Student: What does a nanobody face on this cystatin domain-containing protein from Biomphalaria?

Tutor: The site mixes acidic, basic and greasy side chains across strands, helices and loops, so a binder must cover nonpolar surface without stranding charges away from water. Every structure and outcome here is predicted, not measured.

Student: These are the sequences, each numbered sequentially rather than by an antibody scheme.

Target: MSVPGGLSELKDADEEVRNLIKQVRDDLESRVGTTFTIYEAVSFKTQVVAGLNFFIKIQIEVDIYIHVRIFRPLPYEQTGPEVVSFQLNKSKNDEIEYF

Starting nanobody: EVQLVESGGGLVQPGGSLRLSCVGSGRLEDFWRTGWYRQAPGQEPEFLARIYGDGYITYADSVKGRFTISRDLAKSTVYLQMDYLKPEDTAVYYCNARSFHGGAEAWGQGTQVTVSS

Co-folded model of the target and the binder:
């Protein structure tokens, strides 16, 4: 299903995104079913909702990447970011698309 | 806007079973997760079980092995099967969901479960 409203332009990972993926690492490893030896944010796009969706390329092996969708609620909810979904077996140059 | 309605609560003896239902006003596919919490008087809400859009399920340790979450997408319904009920399971049970549109979690009004001899 197509999504109204586009994703942001692609951005290189920054400190905000690196901190974001740290917060969800344990949950993500559990849901994927493996422990990551590499875990480096590479790039991301965002979508404004009531909160913010992050679509992040994360390197987990020398030549293997995943794309992860993380929802960060508005601050007043006093809850942390959550892994919404993910796509495995991505390569460095795979474009981040809506999922 | 999302409306959630719980049903299936009631009075049951220790060791008994109940099945709770949560029906949403919209399509269940519009939510990337749905789940169940409970709250006893004077206590903080307690997470019980959650199911994600991809089918991944988590349970709180306190109910693992006794409670089972499931869903029926055609009926827009999430279920909580509760077996081997104990007096400490007495609480108001709430379903909740989080939409792909973000925002606060949607919560139902709750259904009372009382486990007593």
């Amino acid at each position: 299903m197509s999504v109204p409203g586009g994703l942001s332009e692609l951005k290189d990972a920054d400190e905000e995104v690196r901190n974001l993926i740290k917060q969800v690492r344990d949950d993500l490893e559990s849901r994927v079913g493996t422990t990551f030896t590499i875990y480096e944010a590479v790039s991301f796009k965002t979508q404004v909702v009531a909160g913010l969706n992050f679509f992040i390329k994360i390197q987990i092996e020398v030549d293997i990447y995943i794309h992860v969708r993380i929802f960060r609620p508005l601050p007043y909810e006093q809850t942390g970011p959550e892994v919404v979904s993910f796509q495995l077996n991505k390569s460095k140059n795979d474009e981040i698309e809506y999922f | 806007e999302v409306q959630l309605v719980e049903s299936g609560g009631g009075l049951v003896q220790p060791g008994g079973s109940l099945r709770l239902s949560c029906v949403g006003s919209g399509r269940l596919e519009d939510f990337w997760r749905t789940g169940w919490y409970r709250q006893a008087p004077g206590q903080e809400p307690e997470f019980l079980a959650r199911i994600y859009g991809d089918g991944y399920i988590t349970y709180a340790d306190s109910v693992k092995g006794r409670f089972t979450i499931s869903r029926d997408l055609a009926k827009s319904t999430v279920y909580l099967q509760m077996d081997y009920l104990k007096p400490e399971d007495t609480a108001v049970y709430y379903c909740n969901a989080r939409s792909f549109h973000g925002g606060a979690e949607a919560w139902g009004q709750g259904t009372q479960v009382t486990v007593s001899s």

The nanobody is our first parent sequence. What happens with R33->K in CDR1 and G102->N in CDR3?

Tutor: R33 forms a salt bridge with the target's E82, while G102 grazes its V49, A50 and F71. Predicted affinity is about the same, so the parent stays. K33 keeps the bridge, and N102 takes over a backbone hydrogen bond to A50 from the binder's G103. Binder R98 loses its own bridge to E82, so gains and losses may cancel.

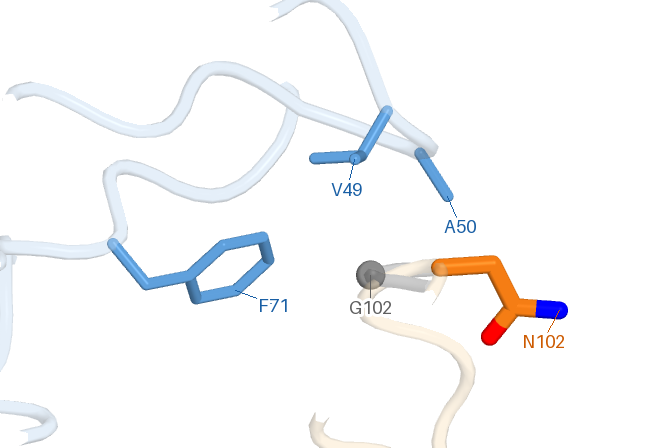
G102->N near target V49, A50 and F71, with the old side chain gray, the new one orange and target residues blue. These views use one predicted model apiece and draw its polar contacts as dashes; some don't hold up in repeat predictions, and the text doesn't count them.

Student: What about W32->Y with Y52->T?

Tutor: W32 in CDR1 rests on the target's strand residues F71, E82 and V84, and Y52 in CDR2 lies against its helical R31. Predicted affinity is far lower. Both replacements keep those partners, and Y32 adds a hydrogen bond to E82, but the binder's R98 bridge to E82 and G103 bond to A50 disappear. Smaller side chains may cover the surface less well, though neither can be blamed alone.

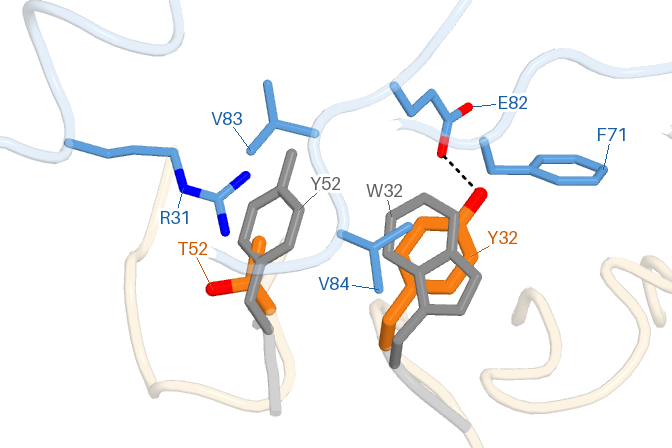
W32->Y and Y52->T with target R31, F71, E82 and V84.

Student: And W32->F with H101->V?

Tutor: W32 covers that same strand patch, and H101 in CDR3 makes a backbone hydrogen bond to target A50. The pair has lower predicted affinity. F32 loses F71, V101 meets the target's P4, and neither position 101 nor G103 bonds to A50 now. The loop may sit less well.

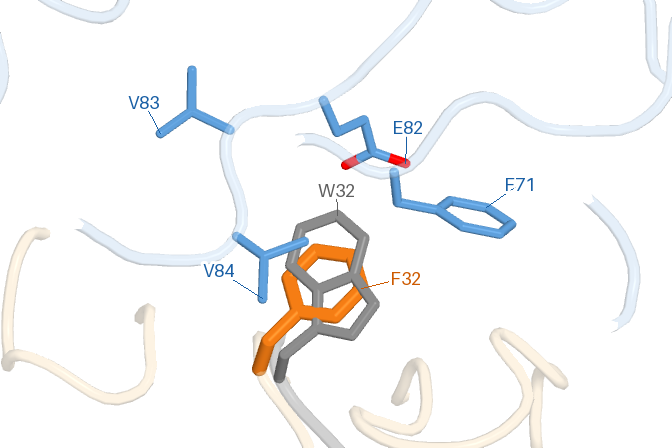
W32->F beside target F71, E82 and V84.

Student: Suppose CDR3 takes R98->Q and F100->V.

Tutor: R98 lies on the target's F71 and pairs with its E77 and E82, while F100 contacts its R69 and V84. Predicted affinity falls sharply, and no reliable complex emerges. Removing both a charge and a ring plausibly costs too much.

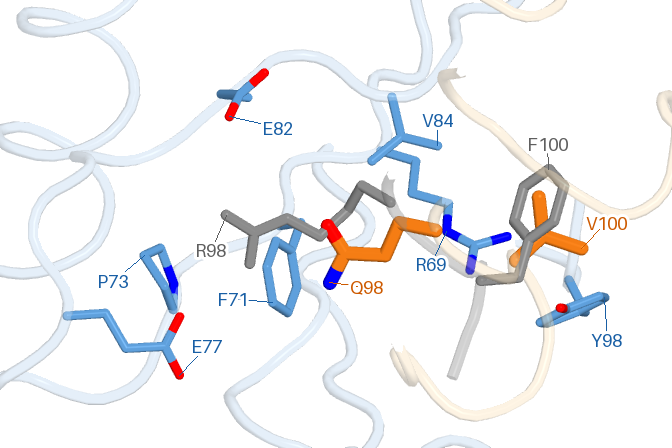
R98->Q and F100->V with target R69, F71, E77, E82 and V84.

Student: How does W32->F fare alongside T58->K?

Tutor: W32 sits on target F71, E82 and V84, whereas T58 in CDR2 has no consistent partner. Predicted affinity is higher, and this mutant becomes the parent sequence. F32 again loses F71, K58 just reaches the target's helical D27, and binder Y56 gains contact with target S30. Lysine near an acid may help, but neither mutation is tested alone.

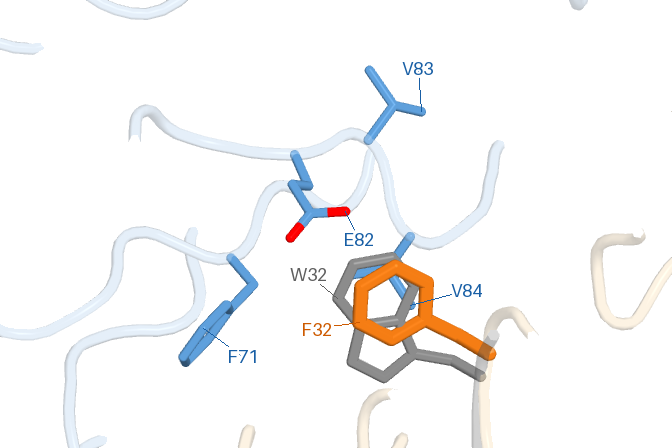
W32->F with target F71, E82 and V84.

Student: On that parent, what do R98->T and G102->I do?

Tutor: R98 still engages the target's F71, E77 and E82, and G102 skims its V49, A50 and F71. The result is far lower predicted affinity, with no dependable binding geometry. Both mutants lacking R98 behave this way, suggesting that its long, positive side chain matters, although each carries another mutation.

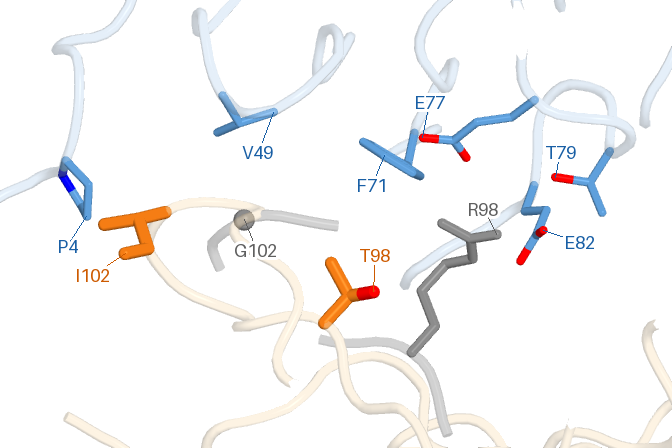
R98->T and G102->I with target V49, F71, E77 and E82.

Student: What about Y56->V with E105->K?

Tutor: Y56 in CDR2 leans on target S30 and R31, and E105 in CDR3 sits near the like-charged target E77. Predicted affinity drops a long way. K105 does form a salt bridge with E77, but V56 has no steady hold on the helix. Losing the ring probably outweighs the new charge pair.

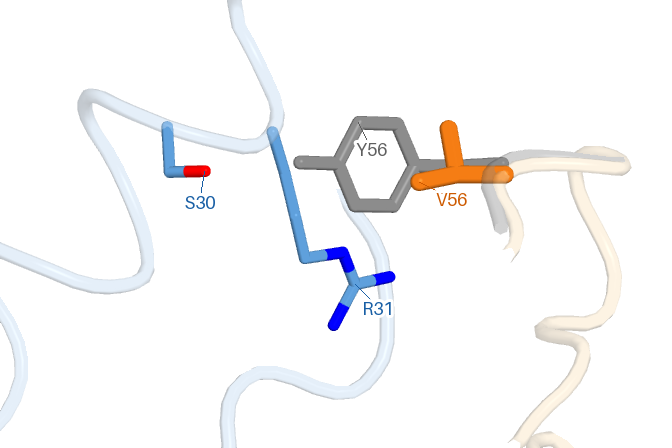
Y56->V beside target S30 and R31.

Student: And R33->K alone?

Tutor: R33 pairs with target E82. With lysine, predicted affinity is far lower. K33 still bridges to E82 and lies against it, so the contacts do not explain the loss. The same mutation caused no net change alongside G102->N in the earlier parent, so its cost seems to depend on its surroundings.

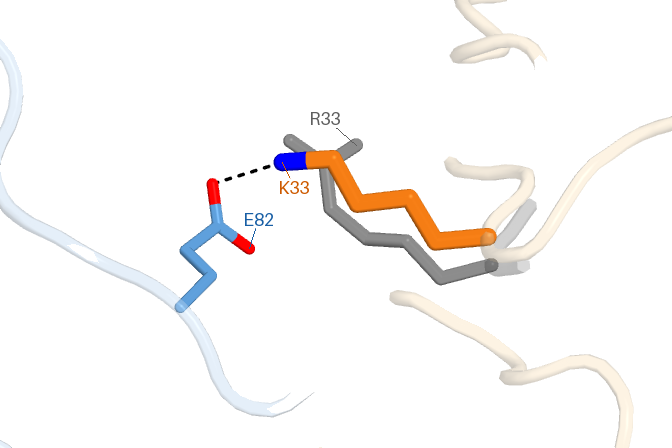
R33->K beside target E82.

Student: What comes of H101->A with G102->T?

Tutor: In this parent, H101 only brushes the target's V49, N53, R69 and Y98, and G102 its V49, A50 and F71. Predicted affinity rises, and both mutations are carried forward. A101 makes only light contacts, while T102 meets target P4 and bonds to A50 through the backbone. Binder F32 gains target F71, and binder R50 and Y52 engage E82 as R98 releases it. The loop may settle better, though the credit cannot be divided.

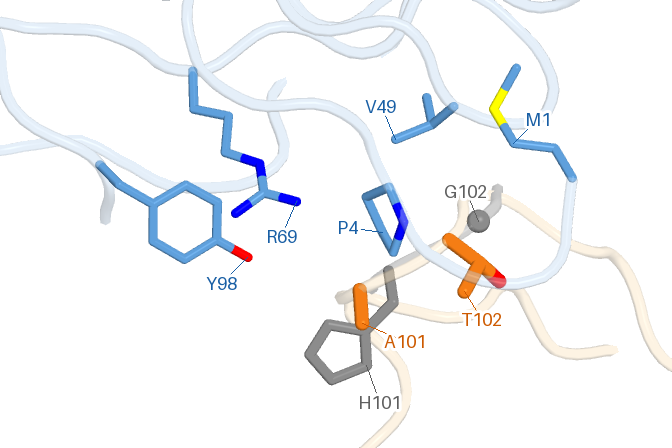
H101->A and G102->T with target P4, V49, R69 and Y98.

Student: What does Y56->W do?

Tutor: Y56 rests on target S30 and R31. Tryptophan gives higher predicted affinity and joins the parent sequence. W56 keeps both partners, extends to target D27 and hydrogen-bonds to S30, while binder K58 closes in on D27. This lone mutation earns the credit, probably because its broader ring covers more helix, which also fits the loss seen with valine.

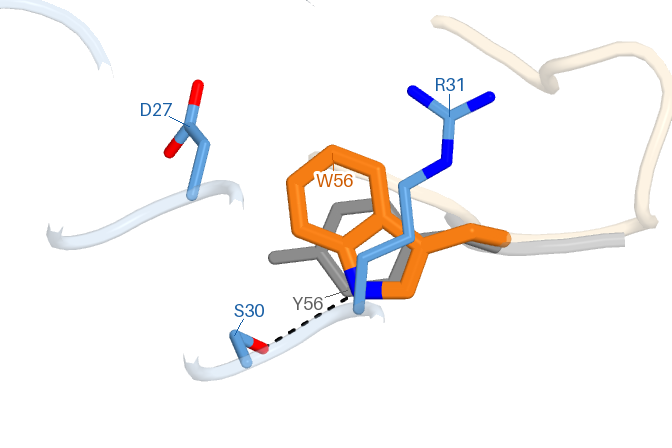
Y56->W against target D27, S30 and R31.

Student: How about F32->V with R33->Y?

Tutor: F32 covers target F71, E82 and V84, and R33 bridges to E82. Predicted affinity is much lower, and the nanobody finds no convincing placement. CDR1 gives up a ring and a positive charge together, and either loss could be responsible.

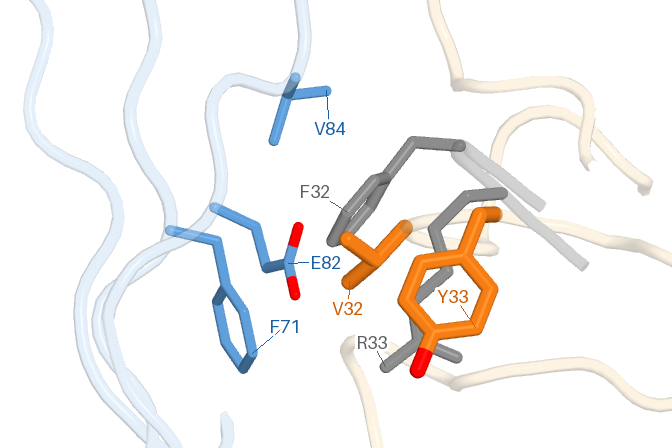
F32->V and R33->Y with target F71, E82 and V84.

Student: And R33->I with G103->F?

Tutor: R33 supplies that bridge to E82, while G103 lightly touches target V49, A50 and F71. This mutant is far lower in predicted affinity. I33 contacts E82 but cannot balance its charge. F103 presses against target V49, N53, F71 and V84, yet hydrogen bonds from binder W56 to S30 and binder F100 to R69 vanish. The bulky ring may displace the nanobody, or the missing charge may dominate.

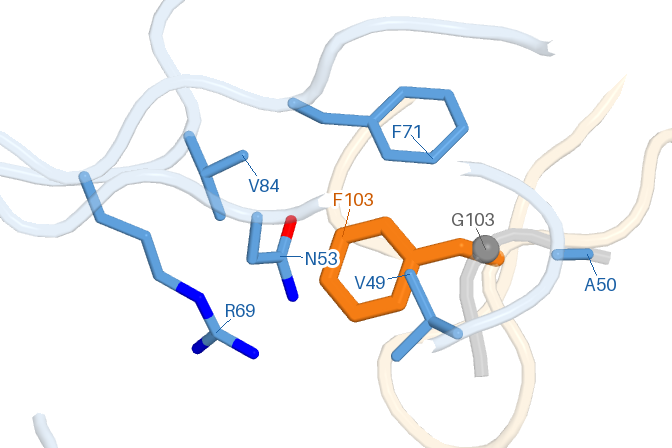
G103->F among target V49, A50, N53, F71 and V84.

Student: What happens with D54->W and T102->L?

Tutor: D54 in CDR2 forms a salt bridge with target R31, and T102 holds the backbone bond to A50. Predicted affinity falls steeply, leaving no trustworthy pose to inspect. R31 loses an acidic partner, and either larger side chain might crowd the interface.

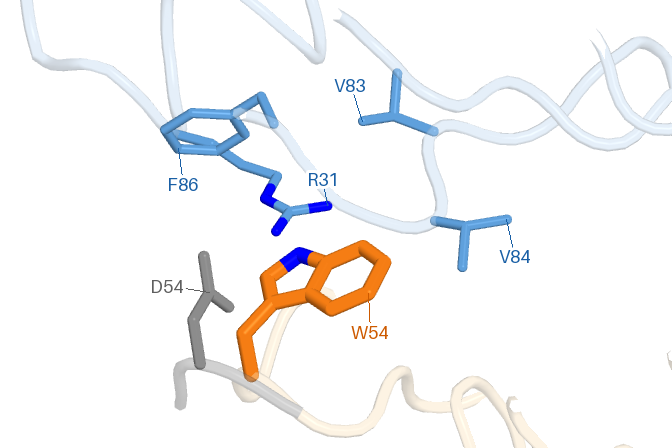
D54->W near target R31, V84 and F86.

Student: What about W56->Y with K58->I?

Tutor: W56 spans target D27, S30 and R31 and bonds to S30, while K58 now forms a salt bridge with D27. Far lower predicted affinity follows. Y56 keeps only its packing against S30 and R31, and I58 scarcely reaches D27. Undoing the tryptophan gain likely explains some of this, and losing the charge pair may add to it.

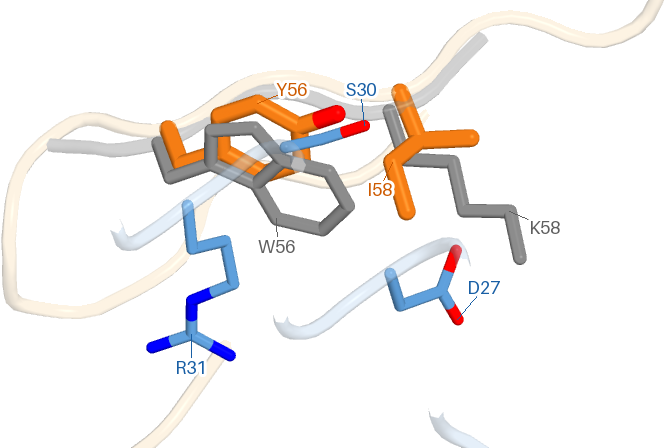
W56->Y and K58->I with target D27, S30 and R31.

Student: And F100->L with G103->S?

Tutor: F100 contacts target R69 and V84 and makes a backbone hydrogen bond to R69, while G103 skirts V49, A50 and F71. Predicted affinity is essentially unchanged, so the parent stays. L100 keeps the bond but loses the packing, and S103 settles against V49 and F71. The ring may be dispensable, or serine may compensate.

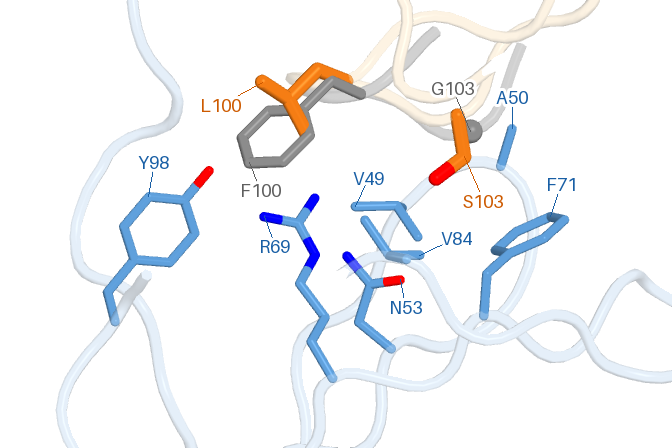
F100->L and G103->S with target V49, R69, F71 and V84.

Student: What does E105->S do?

Tutor: E105 still lies near the target's acidic E77. Predicted affinity holds about level, and the mutation is not kept. S105 only grazes E77, and binder R50 gains packing against E82. The like charges apparently cost little, perhaps because water screens them.

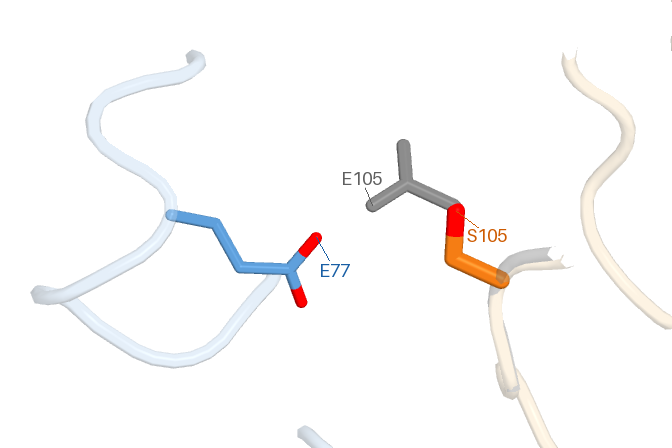
E105->S beside target E77.

Student: Which design comes out best overall?

Tutor: The one carrying W32->F, Y56->W, T58->K, H101->A and G102->T. Its predicted affinity is far higher than the starting nanobody's, and its interface is modelled with confidence.

Final nanobody: EVQLVESGGGLVQPGGSLRLSCVGSGRLEDFFRTGWYRQAPGQEPEFLARIYGDGWIKYADSVKGRFTISRDLAKSTVYLQMDYLKPEDTAVYYCNARSFATGAEAWGQGTQVTVSS

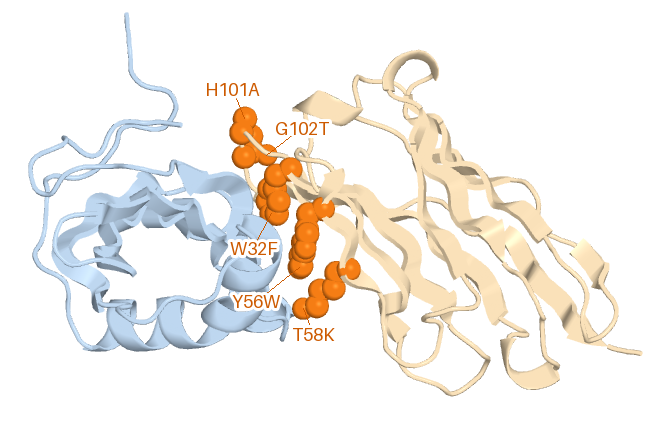
The final complex, with the target pale blue, the binder pale orange and side chains that differ from the start as orange spheres.

Student: So what does this target want from a binder?

Tutor: The predictions favor aromatic cover surrounded by matched charges. On the strands, F32 covers the target's F71 and V84, while R33, R50 and Y52 engage its E82. Binder R98 lies on F71 and pairs with E77. On the helix, they favor a broad ring at binder position 56, ideally tryptophan, with K58 facing target D27 and D54 facing target R31. In CDR3, they favor compact A101 and T102, with backbone bonds from T102 to target A50 and from F100 to target R69. Binder positions 100 and 105 appear to allow some variation.

They argue against replacing R33, even with lysine, or shrinking position 56. Removing the charge at 54, 58 or 98 and adding large greasy side chains at 102 or 103 also look risky, though that evidence comes from paired mutations. A new hydrogen bond or salt bridge does not guarantee higher predicted affinity when existing contacts are lost along the way.